The starting design is a 79-residue minibinder that lays three β-strands against its target, a JAB domain-containing protein. Every structure and outcome described here is computed rather than measured.

Target: MDLYLSENAFVGLLVSTIEVYRKECFGVLLGQVTSDRVLVDFVVPYQTANRKFREVHVDLMRSQRVEEAVRSTSRWECVGDYHSHPMYGTARATTTLSAVDRKFFKDENIAIVVAINDSARQQRWSYVRGGGVSGSINGYNIRIAGYHKANGTIERAPVHCPYAIGFQAKELNNKE

Starting binder: GSEEKVERFRELAEEVRDAVKEWREEGAEIKDVAVLPLQIAENRYRVWFIVVAERDGERLELIRLLDLSAEELEEALSQ

A model of the two together, with the target as the first chain:
């Protein structure tokens, strides 16, 4: 099972993660599944006033309302979900699934995890070990990893996003 | 439909064929090839053009998207 990200999906993952930066964000992946491909056209972050620092999951009723709304407005399907791992203090965020992430990972689901860290260095966007992609934007280092659960086992799902590989964030010109 | 959109589809389809041929000649293993017209609205299709290959452990990829009306897609596929 391979994940294919559009330009819009990539930008959506980055922007929604950066927006809340020190807090976890969560959302849905919209697209279509064909054969062994998950084609992600774009993402929709959940908008909630109760987005708490320690709370990582969305209740079933909210998820059902989002899915129904998507089906009512488009041919896109909810093909999976994503969430972010921010830095907690000085501890570096990773795309490794936590015990809680693994416990709530439903059979046959697709998930994207986005890790975000402070970075003084600009790193070129490149594919990384395990099938993800990583790079820098506006002083953040971001790593994106895909996962799927098949036959009770959670495995990495390779991410394909050539737009990320060619992406270069514009340098800020008004620094000291 | 739009003559420009139909011409762009044909260019991208040719790019897919050319990438497969060129990368095989350079010794790459082709992992995936697809041209997938998927409906995203009543009169709008999004076509995914995909080539994924591997050479010496490195990825070679071509992924392009093109949005077409139903009429434009029908015309593009008829040629």
């Amino acid at each position: 099972m391979d994940l294919y990200l559009s330009e819009n999906a990539f930008v959506g993952l980055l922007v929604s993660t950066i927006e809340v930066y020190r807090k976890e964000c969560f959302g849905v992946l919209l697209g279509q599944v064909t054969s062994d491909r998950v084609l992600v056209d774009f993402v929709v972050p959940y908008q909630t006033a109760n987005r708490k620092f320690r709370e990582v999951h969305v209740d079933l009723m909210r998820s059902q309302r989002v899915e129904e709304a998507v089906r009512s407005t488009s041919r896109w399907e909810c093909v999976g979900d994503y969430h972010s791992h921010p830095m907690y203090g000085t501890a570096r965020a990773t795309t490794t699934l936590s015990a809680v992430d693994r416990k709530f990972f439903k059979d046959e689901n697709i998930a994207i995890v986005v890790a975000i860290n402070d970075s003084a260095r600009q790193q070129r966007w490149s594919y990384v070990r395990g099938g993800g992609v990583s790079g820098s934007i506006n002083g953040y280092n971001i790593r994106i990893a895909g996962y799927h659960k098949a036959n009770g086992t959670i495995e990495r799902a390779p991410v394909h996003c050539p737009y990320a590989i060619g992406f270069q964030a514009k340098e800020l010109n008004n620094k000291e | 439909g739009s003559e420009e959109k139909v011409e762009r589809f044909r260019e991208l389809a040719e790019e897919v064929r050319d990438a497969v041929k060129e990368w095989r000649e350079e010794g790459a293993e082709i992992k995936d090839v697809a041209v997938l017209p998927l409906q995203i609205a009543e009169n709008r299709y999004r076509v995914w053009f995909i080539v994924v290959a591997e050479r010496d452990g490195e990825r070679l990829e071509l992924i392009r998207l093109l949005d077409l009306s139903a009429e434009e897609l029908e015309e593009a596929l008829s040629q």

The binder's first strand runs past target Q32, T34, R37, R75 and W76. The second sets W48 against target Y4, S6, L39 and V40, and the third reaches target Y127, H160 and P162. Salt bridges link binder D32 to target R37 and binder R46 to target D41. This design is our first baseline.

## Positions 34, 36 and 63

With A34→E, L36→N and I63→T, the predicted effect on binding is strongly unfavorable. No reliable pose emerges. In the baseline, A34 grazes target R37, L36 rests against it, and I63 lies on target Y4, H160 and P162. Polar replacements plausibly give up nonpolar packing on two strands at once.

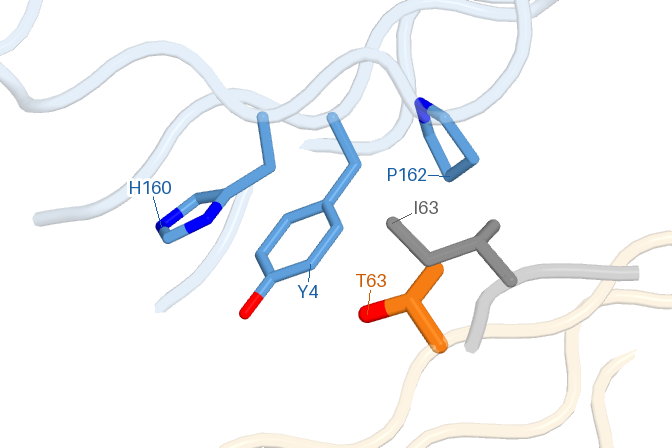
I63→T beside target Y4, H160 and P162, with the old side chain gray, the new one orange and target residues blue. Dashes in these pictures mark polar contacts in a single prediction; the description keeps to bonds found in a majority of the models.

## Positions 41 and 48

With A41→Y and W48→M, predicted binding suffers badly. Binder Y41 meets target S74, where alanine brushed R75, and binder L38 gains target L39. M48 keeps target Y4 and L39 but loses S6 and V40. Methionine probably cannot cover what the broad indole does, though the tyrosine may share the blame.

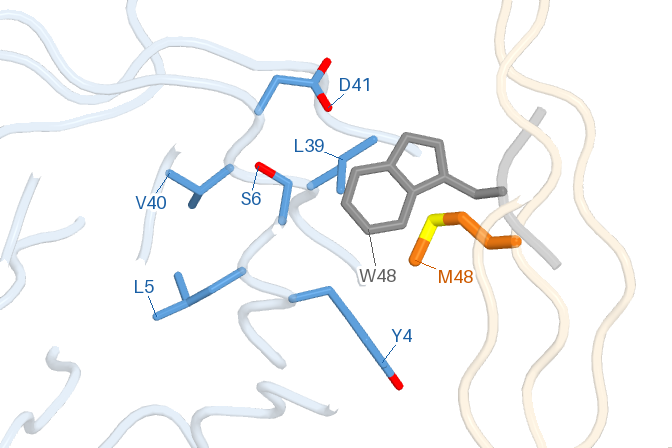
W48→M with target Y4, L5, S6, L39, V40 and D41.

## Positions 52 and 65

The modelled effect of V52→K and L65→K on binding, judged against the baseline, is a large reduction. The binder cannot be placed with confidence. V52 sat against target H160 and L65 against target S6, and these close contacts may leave a charged lysine too little water.

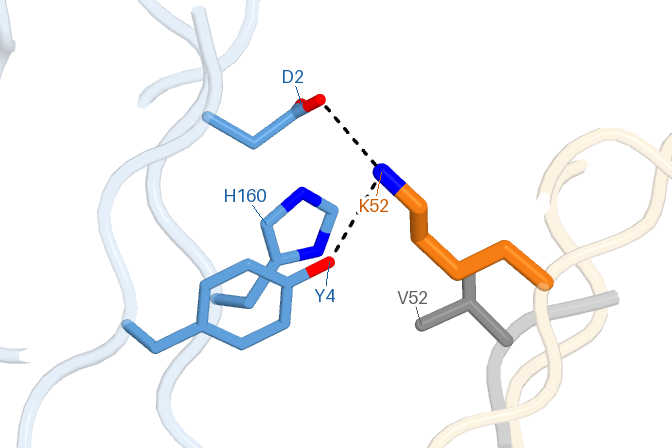
V52→K near target D2, Y4 and H160.

## Positions 38 and 50

Carrying L38→F and I50→L, the binder is predicted to hold the target more strongly, and this becomes the baseline. F38 keeps target Q32 and T34 and adds L39, while L50 stays on target Y4. Binder W48 gains packing and a hydrogen bond with target D41, and binder V52 reaches Y4. The larger ring may fill the interface better, but neither swap is tested alone.

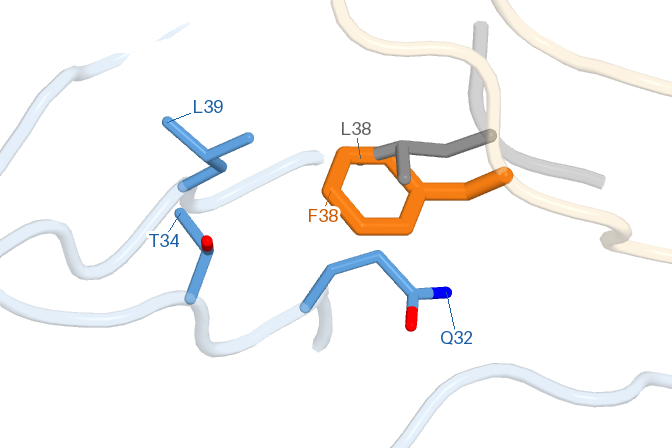
L38→F with target Q32, T34 and L39.

## Positions 40 and 50

Should I40→H and L50→G be made, recognition of the target is expected to deteriorate sharply. There is no trustworthy pose. Binder I40 leaned on target W76 and made a backbone hydrogen bond with R75. Histidine is more polar, while glycine removes the side chain touching target Y4 and may loosen the strand.

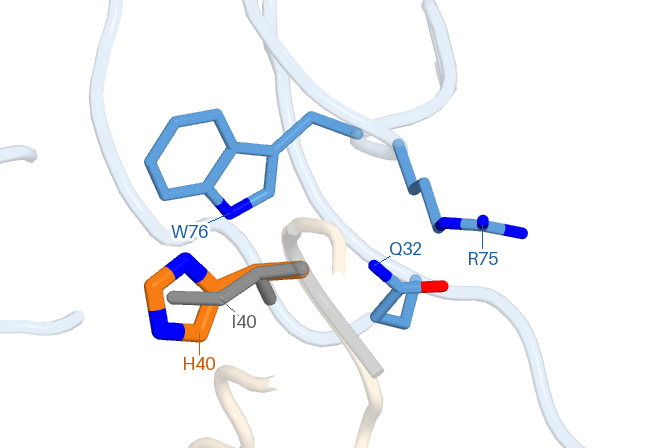
I40→H, laid onto the earlier pose, with target Q32, R75 and W76.

## Positions 40 and 61

As for I40→W and E61→L, the binder ends up with worse predicted binding. W40 preserves the isoleucine's contacts. L61 still lies on target Y127, H160 and P162, without glutamate's hydrogen bonds to Y127 and H160. Binder F38 trades target L39 for R75 and W76, binder Q39 hydrogen-bonds to R75, and binder V52 leaves H160. That shift may be costly, but I cannot assign it to either swap.

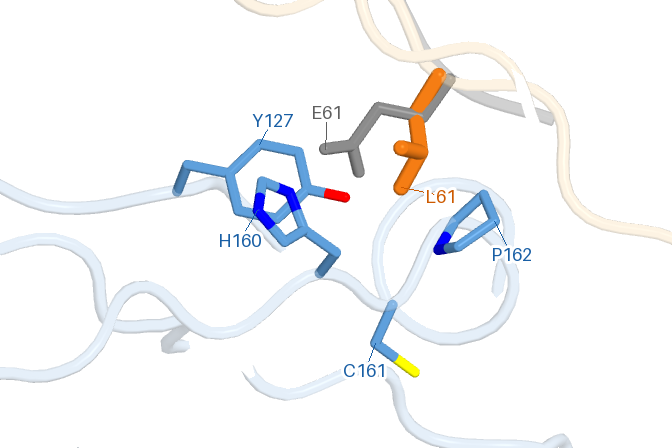
E61→L with target Y127, H160, C161 and P162.

## Positions 36 and 59

For L36→N and R59→H, the computed effect on binding is very unfavorable. No dependable complex results. Binder R59 lay on target Y127 and hydrogen-bonded to H160 and the backbone of G131 and V159. Histidine is probably too short to do that, and asparagine again replaces the leucine against target R37.

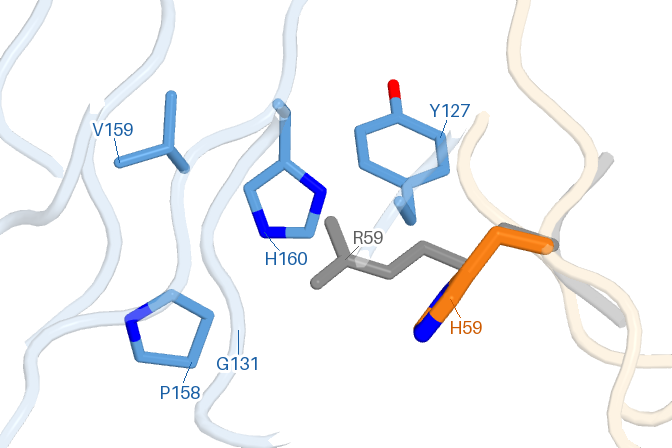
R59→H, laid onto the earlier pose, with target Y127, G131, P158, V159 and H160.

## Positions 59 and 63

With R59→K and I63→L, predicted binding is essentially unaffected, and the baseline stands. K59 keeps target Y127 and the V159 backbone bond but drops the bonds to G131 and H160. L63 retains only target P162. The lost contacts seem dispensable here, so a long, positive side chain may be enough at 59.

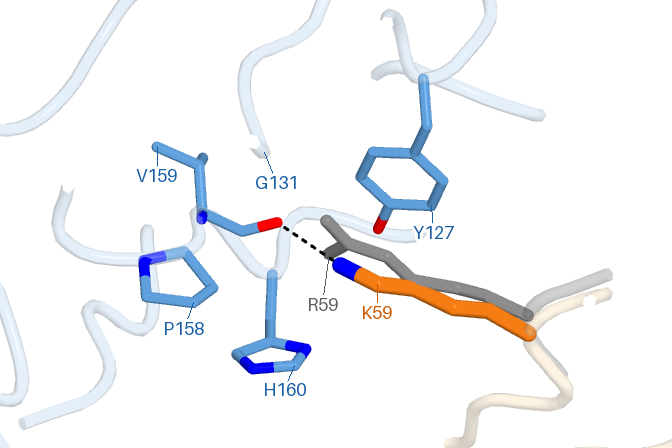
R59→K with target Y127, G131, P158, V159 and H160.

## Positions 39, 41 and 61

The expected effect of Q39→R, A41→I and E61→Y is a steep reduction in binding. The pose becomes uncertain. Binder Q39 and A41 both bordered target R75, so a new arginine could be repelled there. Tyrosine may also crowd the spot E61 occupied among target Y127, H160 and P162.

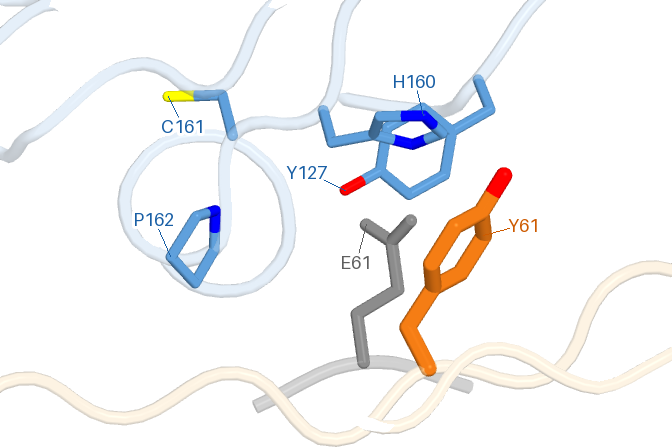
E61→Y with target Y127, H160, C161 and P162.

## Positions 34, 36 and 46

Carrying A34→D, L36→W and R46→Y, the binder forms a far weaker predicted interaction than the baseline. No convincing pose is found. Tyrosine cannot replace R46's salt bridge to target D41, and tryptophan may be too bulky against target R37. An aspartate near R37 sounds attractive, but it does not rescue this combination.

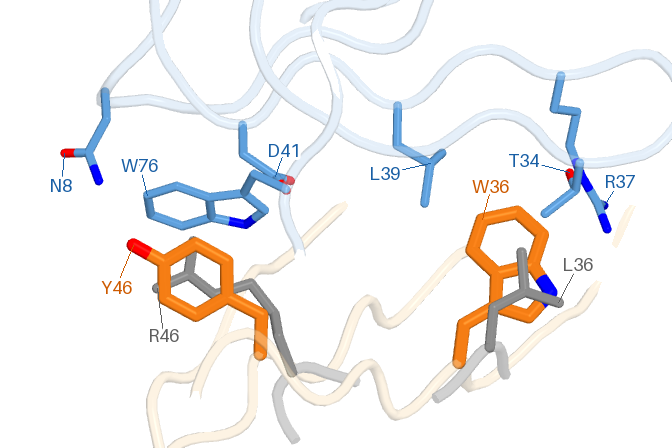
R46→Y and L36→W with target N8, T34, R37, L39, D41 and W76.

## Positions 38, 42 and 62

Should F38→Y, E42→L and L62→V be made, modelled recognition deteriorates. Y38 touches the same target Q32, T34 and L39. Binder L42, in a loop, newly skims target R75, and V62 loses leucine's faint touch on target P162. Burying a hydroxyl could cost something, but these contacts do not explain the drop.

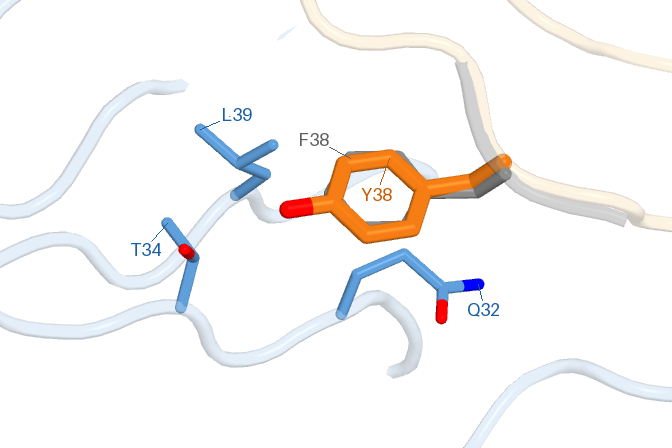
F38→Y with target Q32, T34 and L39.

## Positions 32 and 50

As for D32→W and L50→W, the binder is predicted to bind far worse. It has no well-defined placement. Binder D32 supplied a hydrogen bond to target Y4 and the salt bridge to R37. Tryptophan removes that charge, and another at 50 probably crowds Y4.

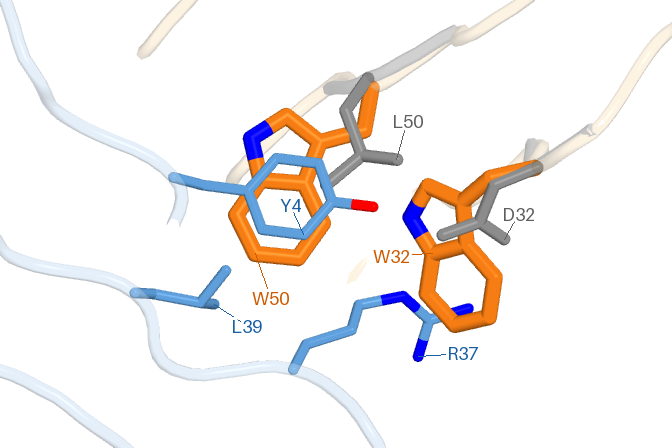
D32→W and L50→W, laid onto the earlier pose, with target Y4, R37 and L39.

## Positions 46 and 48

For R46→H and W48→R, the predicted effect on binding is severely unfavorable. Their new contacts cannot be read reliably. Both original residues engaged target D41, and W48 also covered target Y4, S6, L39 and V40. Histidine likely forfeits the salt bridge, while arginine brings charge to a partly nonpolar patch.

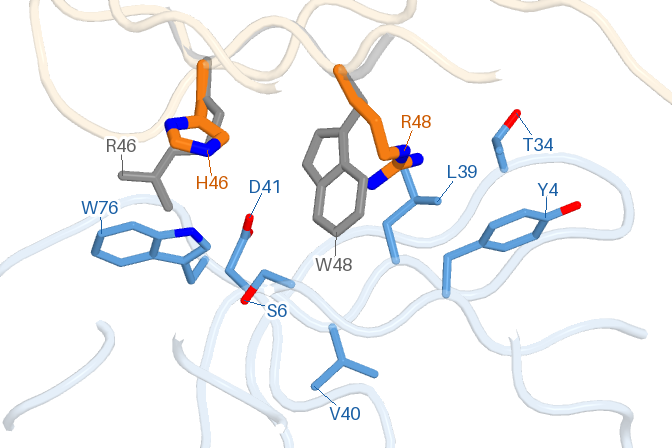
W48→R and R46→H, laid onto the earlier pose, with target Y4, S6, T34, L39, V40, D41 and W76.

## Positions 41, 50 and 61

With A41→G, L50→I and E61→V, predicted binding improves, giving a new baseline. G41 still just brushes target R75, and I50 stays on target Y4. V61 packs against target Y127, H160 and P162 without glutamate's hydrogen bonds, and binder R59 gains packing on H160. A compact, strand-favoring valine may suit these rings, though the gain belongs to the swaps together.

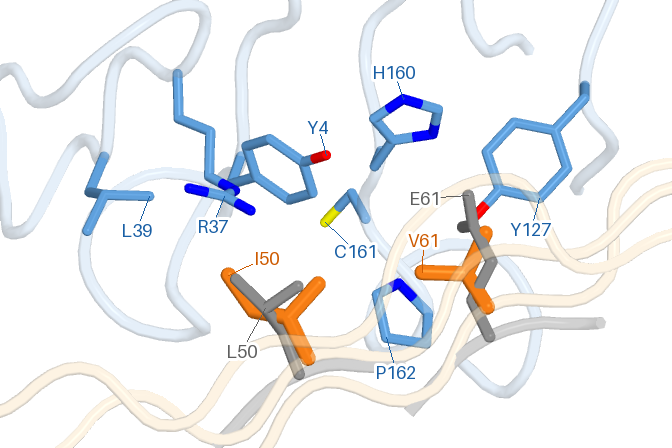
E61→V and L50→I with target Y4, R37, L39, Y127, H160, C161 and P162.

## Positions 14 and 50

The computed effect of E14→R and I50→L on binding is about neutral, so the baseline stays. Binder position 14, on the helix, makes no lasting target contact either way. L50 still meets target Y4, although binder L65 slips off target S6. Leucine and isoleucine look nearly interchangeable at 50.

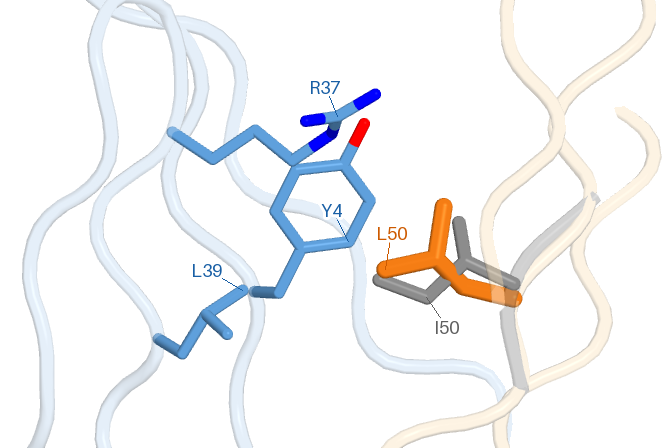
I50→L with target Y4, R37 and L39.

## Positions 12 and 14

Carrying L12→Y and E14→R, the binder roughly matches the baseline in predicted binding, and neither swap is kept. These helix positions have no persistent target contact before or after, which probably explains the indifference.

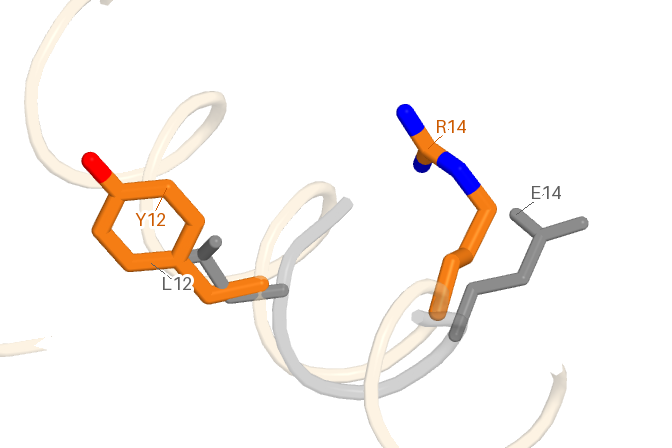
L12→Y and E14→R, with no target residue close enough to draw.

## Positions 33 and 62

Should V33→A and L62→Q be made, recognition is expected to continue much as before, leaving the baseline in place. A33 gives up valine's glancing contact with target R37, and Q62 skims target P162 as leucine did. Both positions appear peripheral.

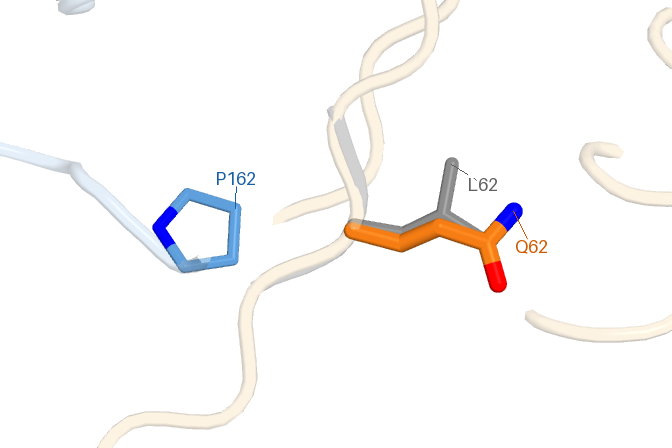
L62→Q beside target P162.

## Positions 36 and 46

As for L36→S and R46→L, the binder ends up far worse in predicted binding. No credible pose remains. Serine offers little surface to target R37, and leucine cannot pair with target D41, so either loss could be responsible.

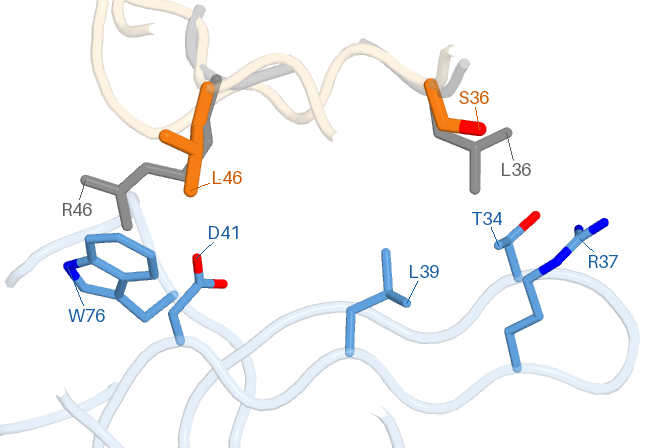
R46→L and L36→S, laid onto the earlier pose, with target T34, R37, L39, D41 and W76.

## What the target wants

The best design carries L38→F, A41→G and E61→V, with position 50 back at isoleucine. It is predicted to bind far better than the start, through a confidently modelled interface.

Final binder: GSEEKVERFRELAEEVRDAVKEWREEGAEIKDVAVLPFQIGENRYRVWFIVVAERDGERLVLIRLLDLSAEELEEALSQ

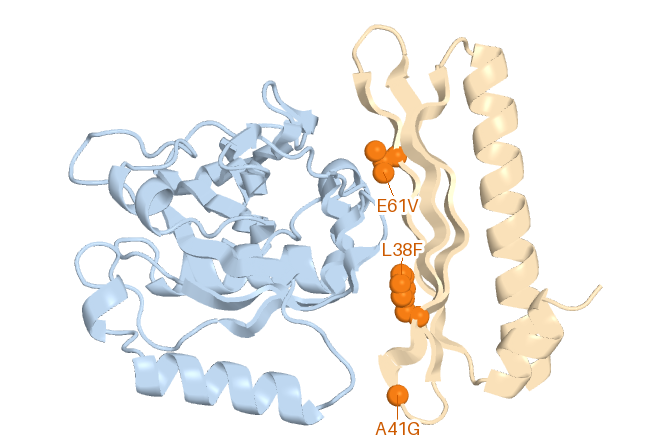
The final complex, with the target pale blue, the binder pale orange and side chains that differ from the start as orange spheres.

The predictions favor nonpolar packing across the binder's strands: W48 over target Y4 through S6 and L39 through D41, F38 against target Q32, T34 and L39, L36 on target R37, and I40 on target W76. They favor isoleucine or leucine at binder 50 for target Y4, and compact aliphatic residues at 52, 61, 63 and 65 for target Y4, S6, Y127, H160 and P162.

The favored designs also keep binder D32 paired with target R37, binder R46 with target D41, and arginine or lysine at 59 reaching the target's V159 backbone. Binder 41 stays small, while 12, 14, 33 and 62 look tolerant.

Since the swaps came in groups, the cautions are inferences. The predictions favor avoiding broken salt bridges, polar or charged residues at the nonpolar contacts, any replacement of W48, glycine at 50, and large aromatics at 36, 50 or 61.